Designing a minibinder for a Nonomuraea hemerythrin domain

A glutamate sits on a helix of the target, a hemerythrin domain-containing protein from Nonomuraea, with its charge right beside a patch of valine and leucine. Every structure and binding outcome described here is a computer prediction, and none has been measured in the laboratory.

Target sequence: MAADVITLITADHRRVEALLDRLKAERGERRDTVAELHVLLTAHARAEEDRVYPGIDAHHGLEAHKEAEVLLDALRRAEAGSAGFVETLELLAESIVPHMREEETTMLPLLARTAGDKRLKRIGAAFAERRQQLLRALAAAKPLEQAGQ

Starting binder, 92 residues: GEIEELEEEIRELLLEHPPSERLRELIRGSARRWAEGLSPEERERFLRRIEEALEESEEAEERAVESIPDSELFVRILRLRRRLARIIAARR

Folding the sequences together gives this model.
Amino acid sequence: MAADVITLITADHRRVEALLDRLKAERGERRDTVAELHVLLTAHARAEEDRVYPGIDAHHGLEAHKEAEVLLDALRRAEAGSAGFVETLELLAESIVPHMREEETTMLPLLARTAGDKRLKRIGAAFAERRQQLLRALAAAKPLEQAGQ
Amino acid sequence: GEIEELEEEIRELLLEHPPSERLRELIRGSARRWAEGLSPEERERFLRRIEEALEESEEAEERAVESIPDSELFVRILRLRRRLARIIAARR
């Protein structure tokens, strides 16, 4: 039973939001939560660019993804719990949350109206395969260094 | 006005901390989105001024020995972008 691309993307969006919420709620926070957000959002965004966006007009999505990539790097470099970390987290959310909402309210419904169930599942399989490749590649890269014990 | 002042602050930031080519491309692409709420004349001027600043910063990068990370520079630029968003919102 293959999931369609809309279901898969929407599930990822909820997970990104949950990670953002965890980071907002935690004080002096966890590099492992930042690393999880980085891995998920990077793999998700790249898979969208490679397997979903080519069939639609998504130029604003590409810009949002590039902004998020830079802000994720800033977040990873910031000292947890600092004012800079909090500000960077806010900027990241301001960049990516509206983008995720636009996908869910505009781009994905349009895709659903123009593509049949078979095509949505085919795109979903391609998206999932690419996302998994990216997750494995990110796991094989050197882990984010853990400063001080 | 406020927009011209913001344009100059962005330019000064880019010259003080020249971005990499990758960040210049990101700013160029994103600036169109930032300016969507401006009048057509203001939008054209804003985008032209940003492009000029990016080109000028490219030559400054050639002379740079060290600079802040792209990600930190982008955070500073987004602070300035928040001011643009407030200016646009105040016009409603």

That glutamate is Glu67, and the patch comprises target Val70, Leu71 and Leu91, with further acidic residues around it. The binder meets this surface with its second and fourth helices. Each round makes one mutation in the parent sequence, meaning the best design so far, and only improvements carry forward.

Q: Round 1. Binder Phe74, in helix 4, rests against target Glu67, Val70 and Leu71. Does Phe74 to Arg damage predicted binding?

A: It does; predicted binding suffers. The binder shifts, and Arg74 lies against target Lys66 and Val70. Target Glu67 gains a salt bridge from binder Arg81 but loses its contacts with binder Leu26 and Ser30. A charged side chain is probably a poor substitute for a ring on this greasy patch.

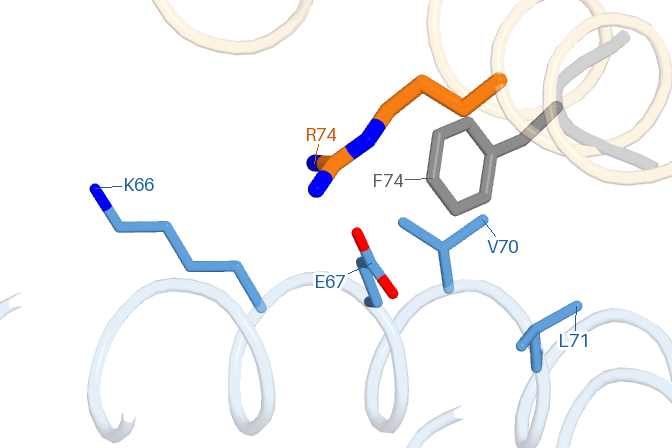
Phe74 to Arg, with the old side chain in gray, the new one in orange, and target Lys66, Glu67, Val70 and Leu71 in blue. Only one of the repeated predictions is pictured each time, with dashes for its possible hydrogen bonds; the text goes by what most predictions agree on, which may be fewer bonds.

Q: Round 2. Would Phe74 to Asn, replacing the same ring over target Glu67, Val70 and Leu71, be a step backward for this binder?

A: Yes, predicted binding worsens sharply. The binder can no longer be placed on the target with confidence. Small, polar asparagine presumably offers too little nonpolar surface to cover the patch.

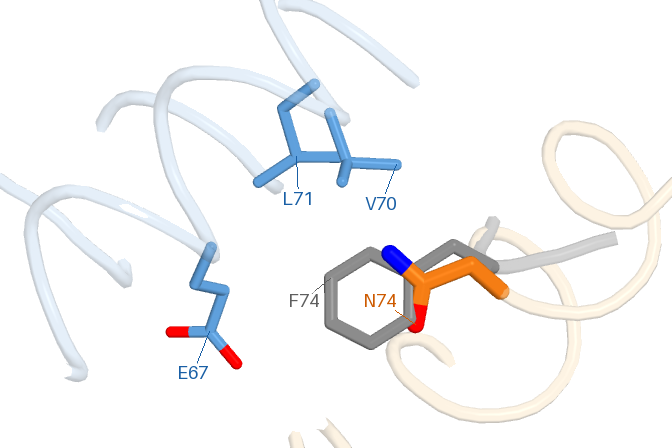
Phe74 to Asn, with target Glu67, Val70 and Leu71.

Q: Round 3. Binder Asp70, in helix 4, only grazes target Val70. Is Asp70 to Ile likely to strengthen binding?

A: No, it is predicted to weaken it. Isoleucine finds no lasting partner. Binder Glu36 gains a hydrogen bond to target His60, but binder Ser71 and Phe74 lose their packing against target Asp73 and Leu71, respectively. The mutation may disturb how helix 4 sits.

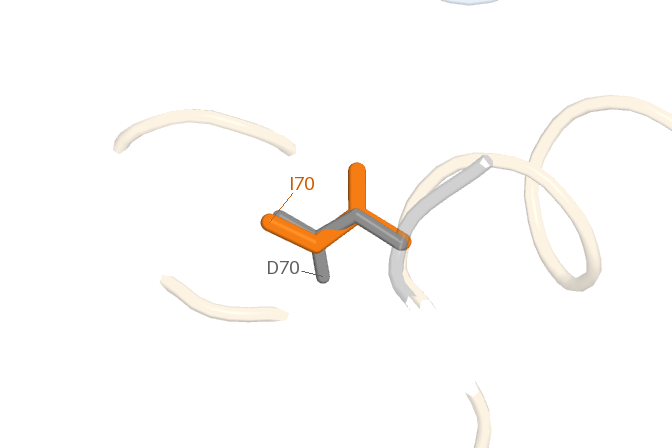
Asp70 to Ile, with no target residue near enough to draw.

Q: Round 4. Binder Ser30, in helix 2, forms a hydrogen bond with target Glu67. Does Ser30 to Tyr harm modelled binding?

A: It does, and badly. No reliable arrangement of the complex emerges. A likely reason is that the bulky ring does not fit where helix 2 approaches the target.

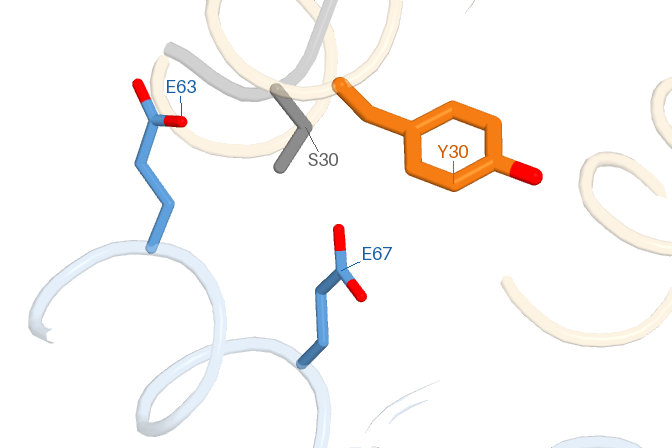
Ser30 to Tyr, with target Glu63 and Glu67.

Q: Round 5. Would Ser30 to Asn, which puts an amide in place of the hydroxyl bonded to target Glu67, set the binder back?

A: Yes, computed binding worsens. Asn30 merely brushes target Glu63 and Glu67. In this parent sequence, it appears to give up serine's hydrogen bond with nothing in return.

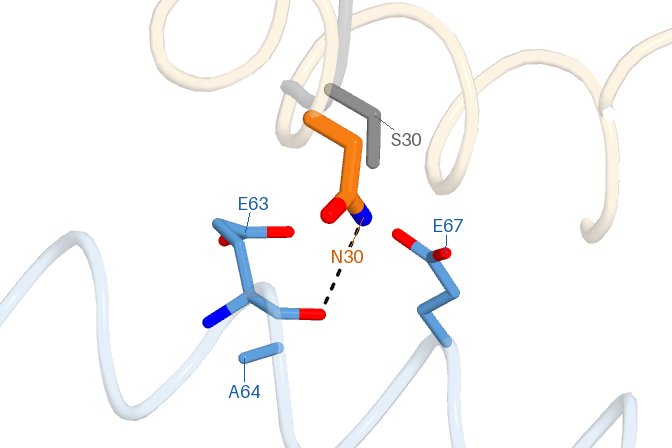
Ser30 to Asn, with target Glu63, Ala64 and Glu67.

Q: Round 6. Binder Ser67 lies in a loop and makes no consistent contact with the target. Is Ser67 to Asp likely to strengthen binding?

A: No, the prediction is roughly neutral. Aspartate does not engage the target either, so its charge probably has little to act on. The parent sequence keeps serine.

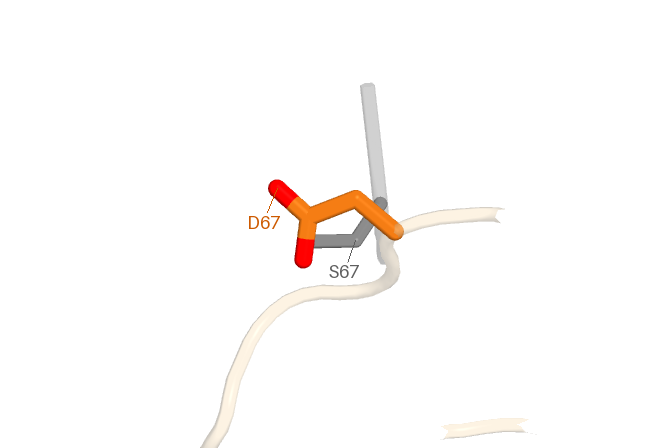
Ser67 to Asp, with no target residue close enough to show.

Q: Round 7. Binder Leu26, in helix 2, lies across target Lys66, Glu67 and Val70. Does Leu26 to Ala damage binding?

A: It does; predicted binding suffers. Alanine keeps only a faint contact with target Lys66. Its methyl group seems too short to reach the valine and the carbon stems of the charged residues that leucine covers.

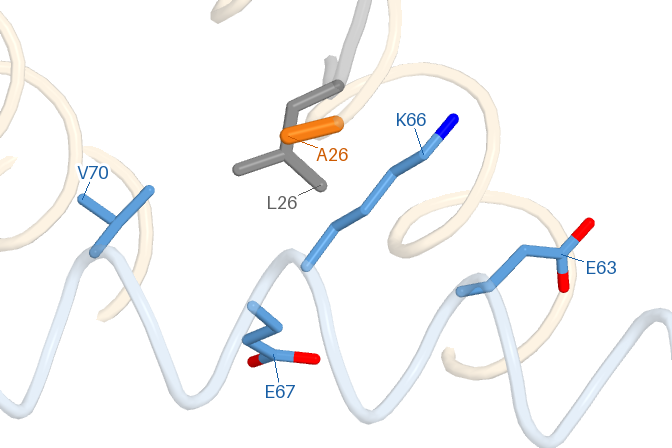
Leu26 to Ala, with target Glu63, Lys66, Glu67 and Val70.

Q: Round 8. Binder Gly29, in helix 2, scarcely reaches target Glu63. Would Gly29 to Asn be a step backward?

A: No, it is a predicted step forward, and Asn29 joins the parent sequence. The new side chain settles against target Glu63, plausibly filling space that glycine leaves empty. Replacing a flexible glycine may also steady the helix.

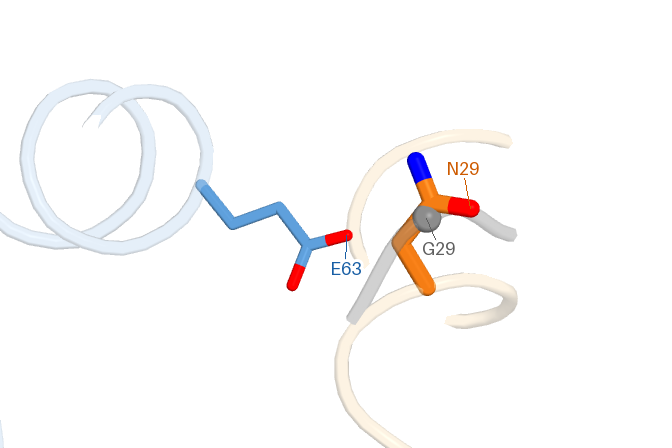
Gly29 to Asn, with target Glu63.

Q: Round 9. Binder Leu78, in helix 4, nestles against target Leu71 and Leu91. Is Leu78 to Met likely to strengthen binding?

A: Yes, the prediction improves, and Met78 is carried forward. It touches the same leucines, while contacts elsewhere rearrange. Binder Trp34 gains a hydrogen bond to target Glu67, and target His60 gains packing from binder Arg33 and a hydrogen bond from binder Glu36. Arg33 loses a salt bridge to target Glu63, and binder Pro69 and Ser71 come away from target Arg77 and Val70, respectively. Flexible methionine may let the helices seat better while keeping the patch covered.

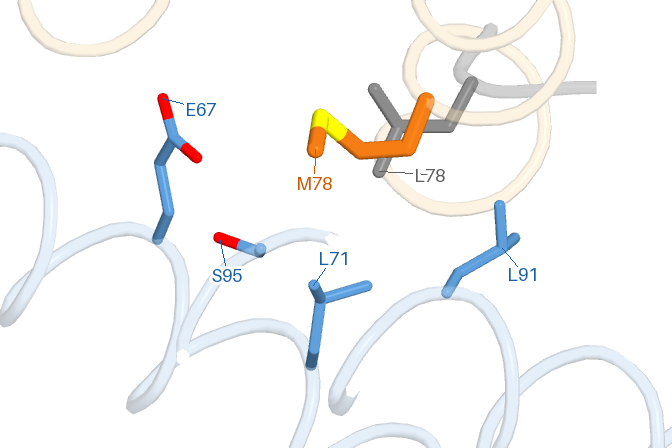
Leu78 to Met, with target Glu67, Leu71, Leu91 and Ser95.

Q: Round 10. Binder Glu12, in helix 1, has no regular partner on the target. Does Glu12 to Arg damage binding?

A: It doesn't; predicted binding is stable. Arginine finds no partner either, suggesting that positive charge here is too remote to benefit from the acidic site. Glu12 stays.

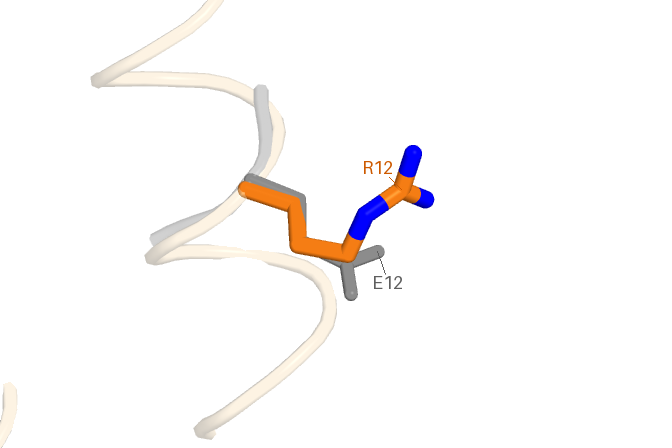
Glu12 to Arg, with no target residue within drawing range.

Q: Round 11. Binder Ala31, in helix 2, makes no sustained contact with the target. Would Ala31 to Ser be a step backward?

A: No, the prediction is more like standing still, and Ala31 remains. Serine also stays off the target, which probably explains the indifference. Binder Arg82 picks up packing against target Leu91 without evident benefit.

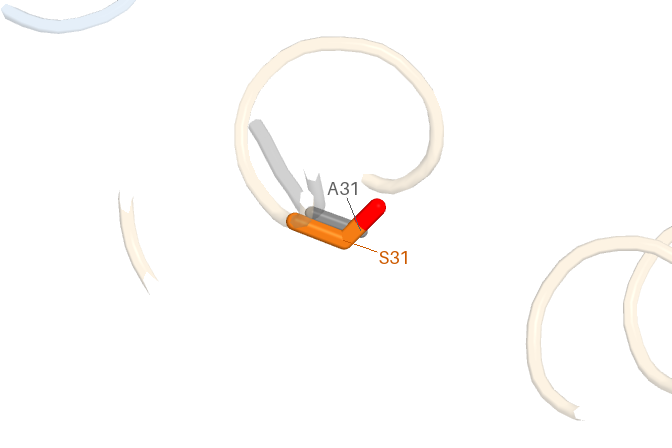
Ala31 to Ser, with no target residue near enough to appear.

Q: Round 12. Binder Arg79, in helix 4, forms a salt bridge with target Glu87. Is Arg79 to Glu likely to strengthen binding?

A: No, it is predicted to weaken it greatly. Glu79 lies against target Glu87 and Leu91, bringing negative charges together. Trading attraction for repulsion is the probable cause, and a restored salt bridge from binder Arg33 to target Glu63 does not make up for it.

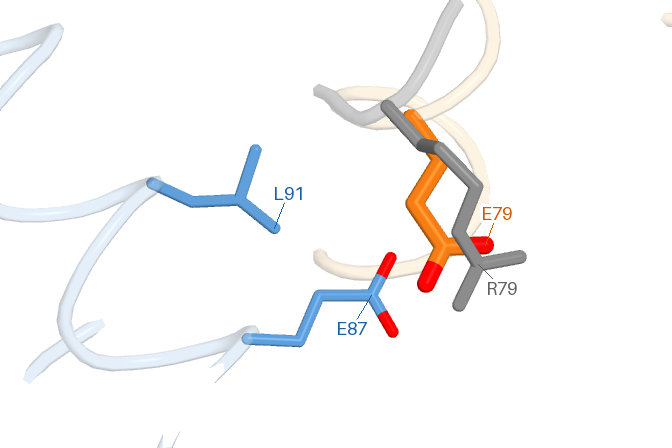
Arg79 to Glu, with target Glu87 and Leu91.

Q: Round 13. Does Arg79 to His, another replacement for the binder's salt bridge to target Glu87, damage binding?

A: It does; modelled binding suffers, though less than with glutamate. His79 touches target Glu87 and Leu91, and binder Val75 also meets Leu91, but the salt bridge is gone. Histidine is mostly uncharged, so it likely avoids repulsion without supplying arginine's attraction.

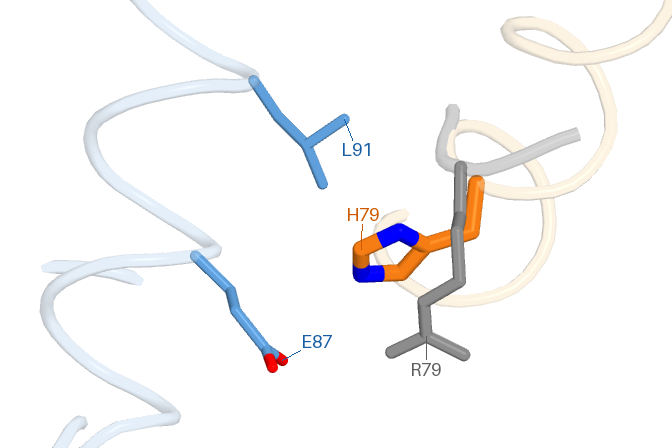
Arg79 to His, with target Glu87 and Leu91.

Q: Round 14. Binder Ser30 still has its hydrogen bond to target Glu67, but the parent sequence now carries Asn29 and Met78. Would Ser30 to Asn be a step backward here?

A: No, predicted binding stays about level, and serine is retained. Asn30 leans on target Glu63 and forms a hydrogen bond to its backbone. Binder Met78 and Arg82 gain contacts, while Leu26, Asn29 and Ser71 lose some. The backbone bond, absent in round 5, may compensate for the lost serine bond, so a mutation's cost can depend on the sequence around it.

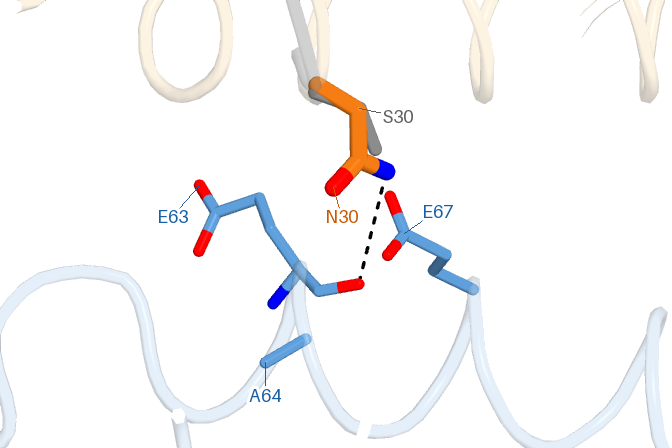
Ser30 to Asn, with target Glu63, Ala64 and Glu67.

Q: Round 15. Binder Phe74 continues to cover target Glu67, Val70 and Leu71. Is Phe74 to Tyr likely to strengthen binding?

A: No, binding is expected to weaken. Tyrosine keeps those contacts and adds a hydrogen bond to Glu67. However, binder Trp34 and Glu36 lose their hydrogen bonds to target Glu67 and His60, and binder Met78 parts from target Leu71. Accommodating the hydroxyl seems to cost more than its bond returns.

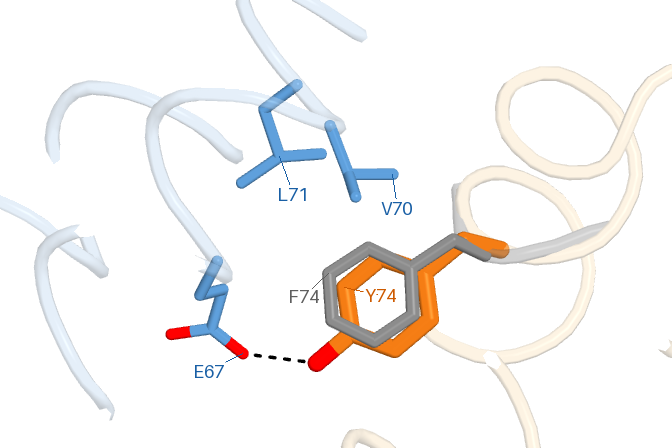
Phe74 to Tyr, with target Glu67, Val70 and Leu71.

Q: Round 16. Binder Leu80, in helix 4, has no persistent contact with the target. Does Leu80 to Val damage binding?

A: It doesn't; predicted binding improves, and Val80 enters the parent sequence. Valine stays off the target too. Binder Arg33 gains a hydrogen bond to the backbone of target Ser95, and binder Arg79 and Arg82 gain packing against target Glu87 and Leu91. The effect is presumably indirect, and the contacts do not reveal how it arises.

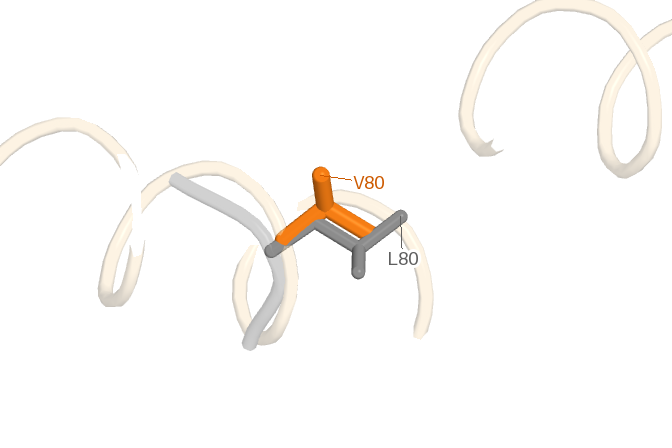
Leu80 to Val, with no target residue close enough to draw.

The best design combines Gly29 to Asn, Leu78 to Met and Leu80 to Val. It fares far better than the starting binder in the predictions, and its interface is modelled with confidence.

Final sequence: GEIEELEEEIRELLLEHPPSERLRELIRNSARRWAEGLSPEERERFLRRIEEALEESEEAEERAVESIPDSELFVRIMRVRRRLARIIAARR

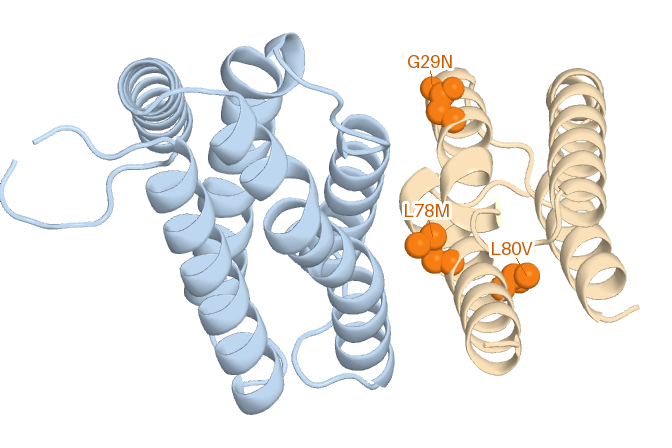
The final complex, with the target in pale blue, the binder in pale orange, and side chains that differ from the start as orange spheres.

The predictions favor a binder that covers the target's nonpolar patch and meets the surrounding acids with suitable partners. On helix 4, that means phenylalanine at 74, methionine at 78, and a positive arginine at 79 facing target Glu87. Valine is preferred to leucine at 80, although it lies off the interface. Binder Arg82 pairs with target Glu90 and Glu94, and binder Ser71 bonds to target Asp73, but neither is tested by mutation.

On helix 2, the predictions favor leucine's reach at 26, asparagine over glycine at 29, and a compact hydrogen-bond donor at 30. Binder Ser30 converges on target Glu67 with Arg33 and Trp34, while Glu36 in the following loop reaches target His59 and His60, though those last three binder positions are also untested. The changes to avoid, by these predictions, are polar or charged groups at binder position 74, a bulky ring at 30, a very short side chain at 26, and the loss or, above all, reversal of the positive charge at 79.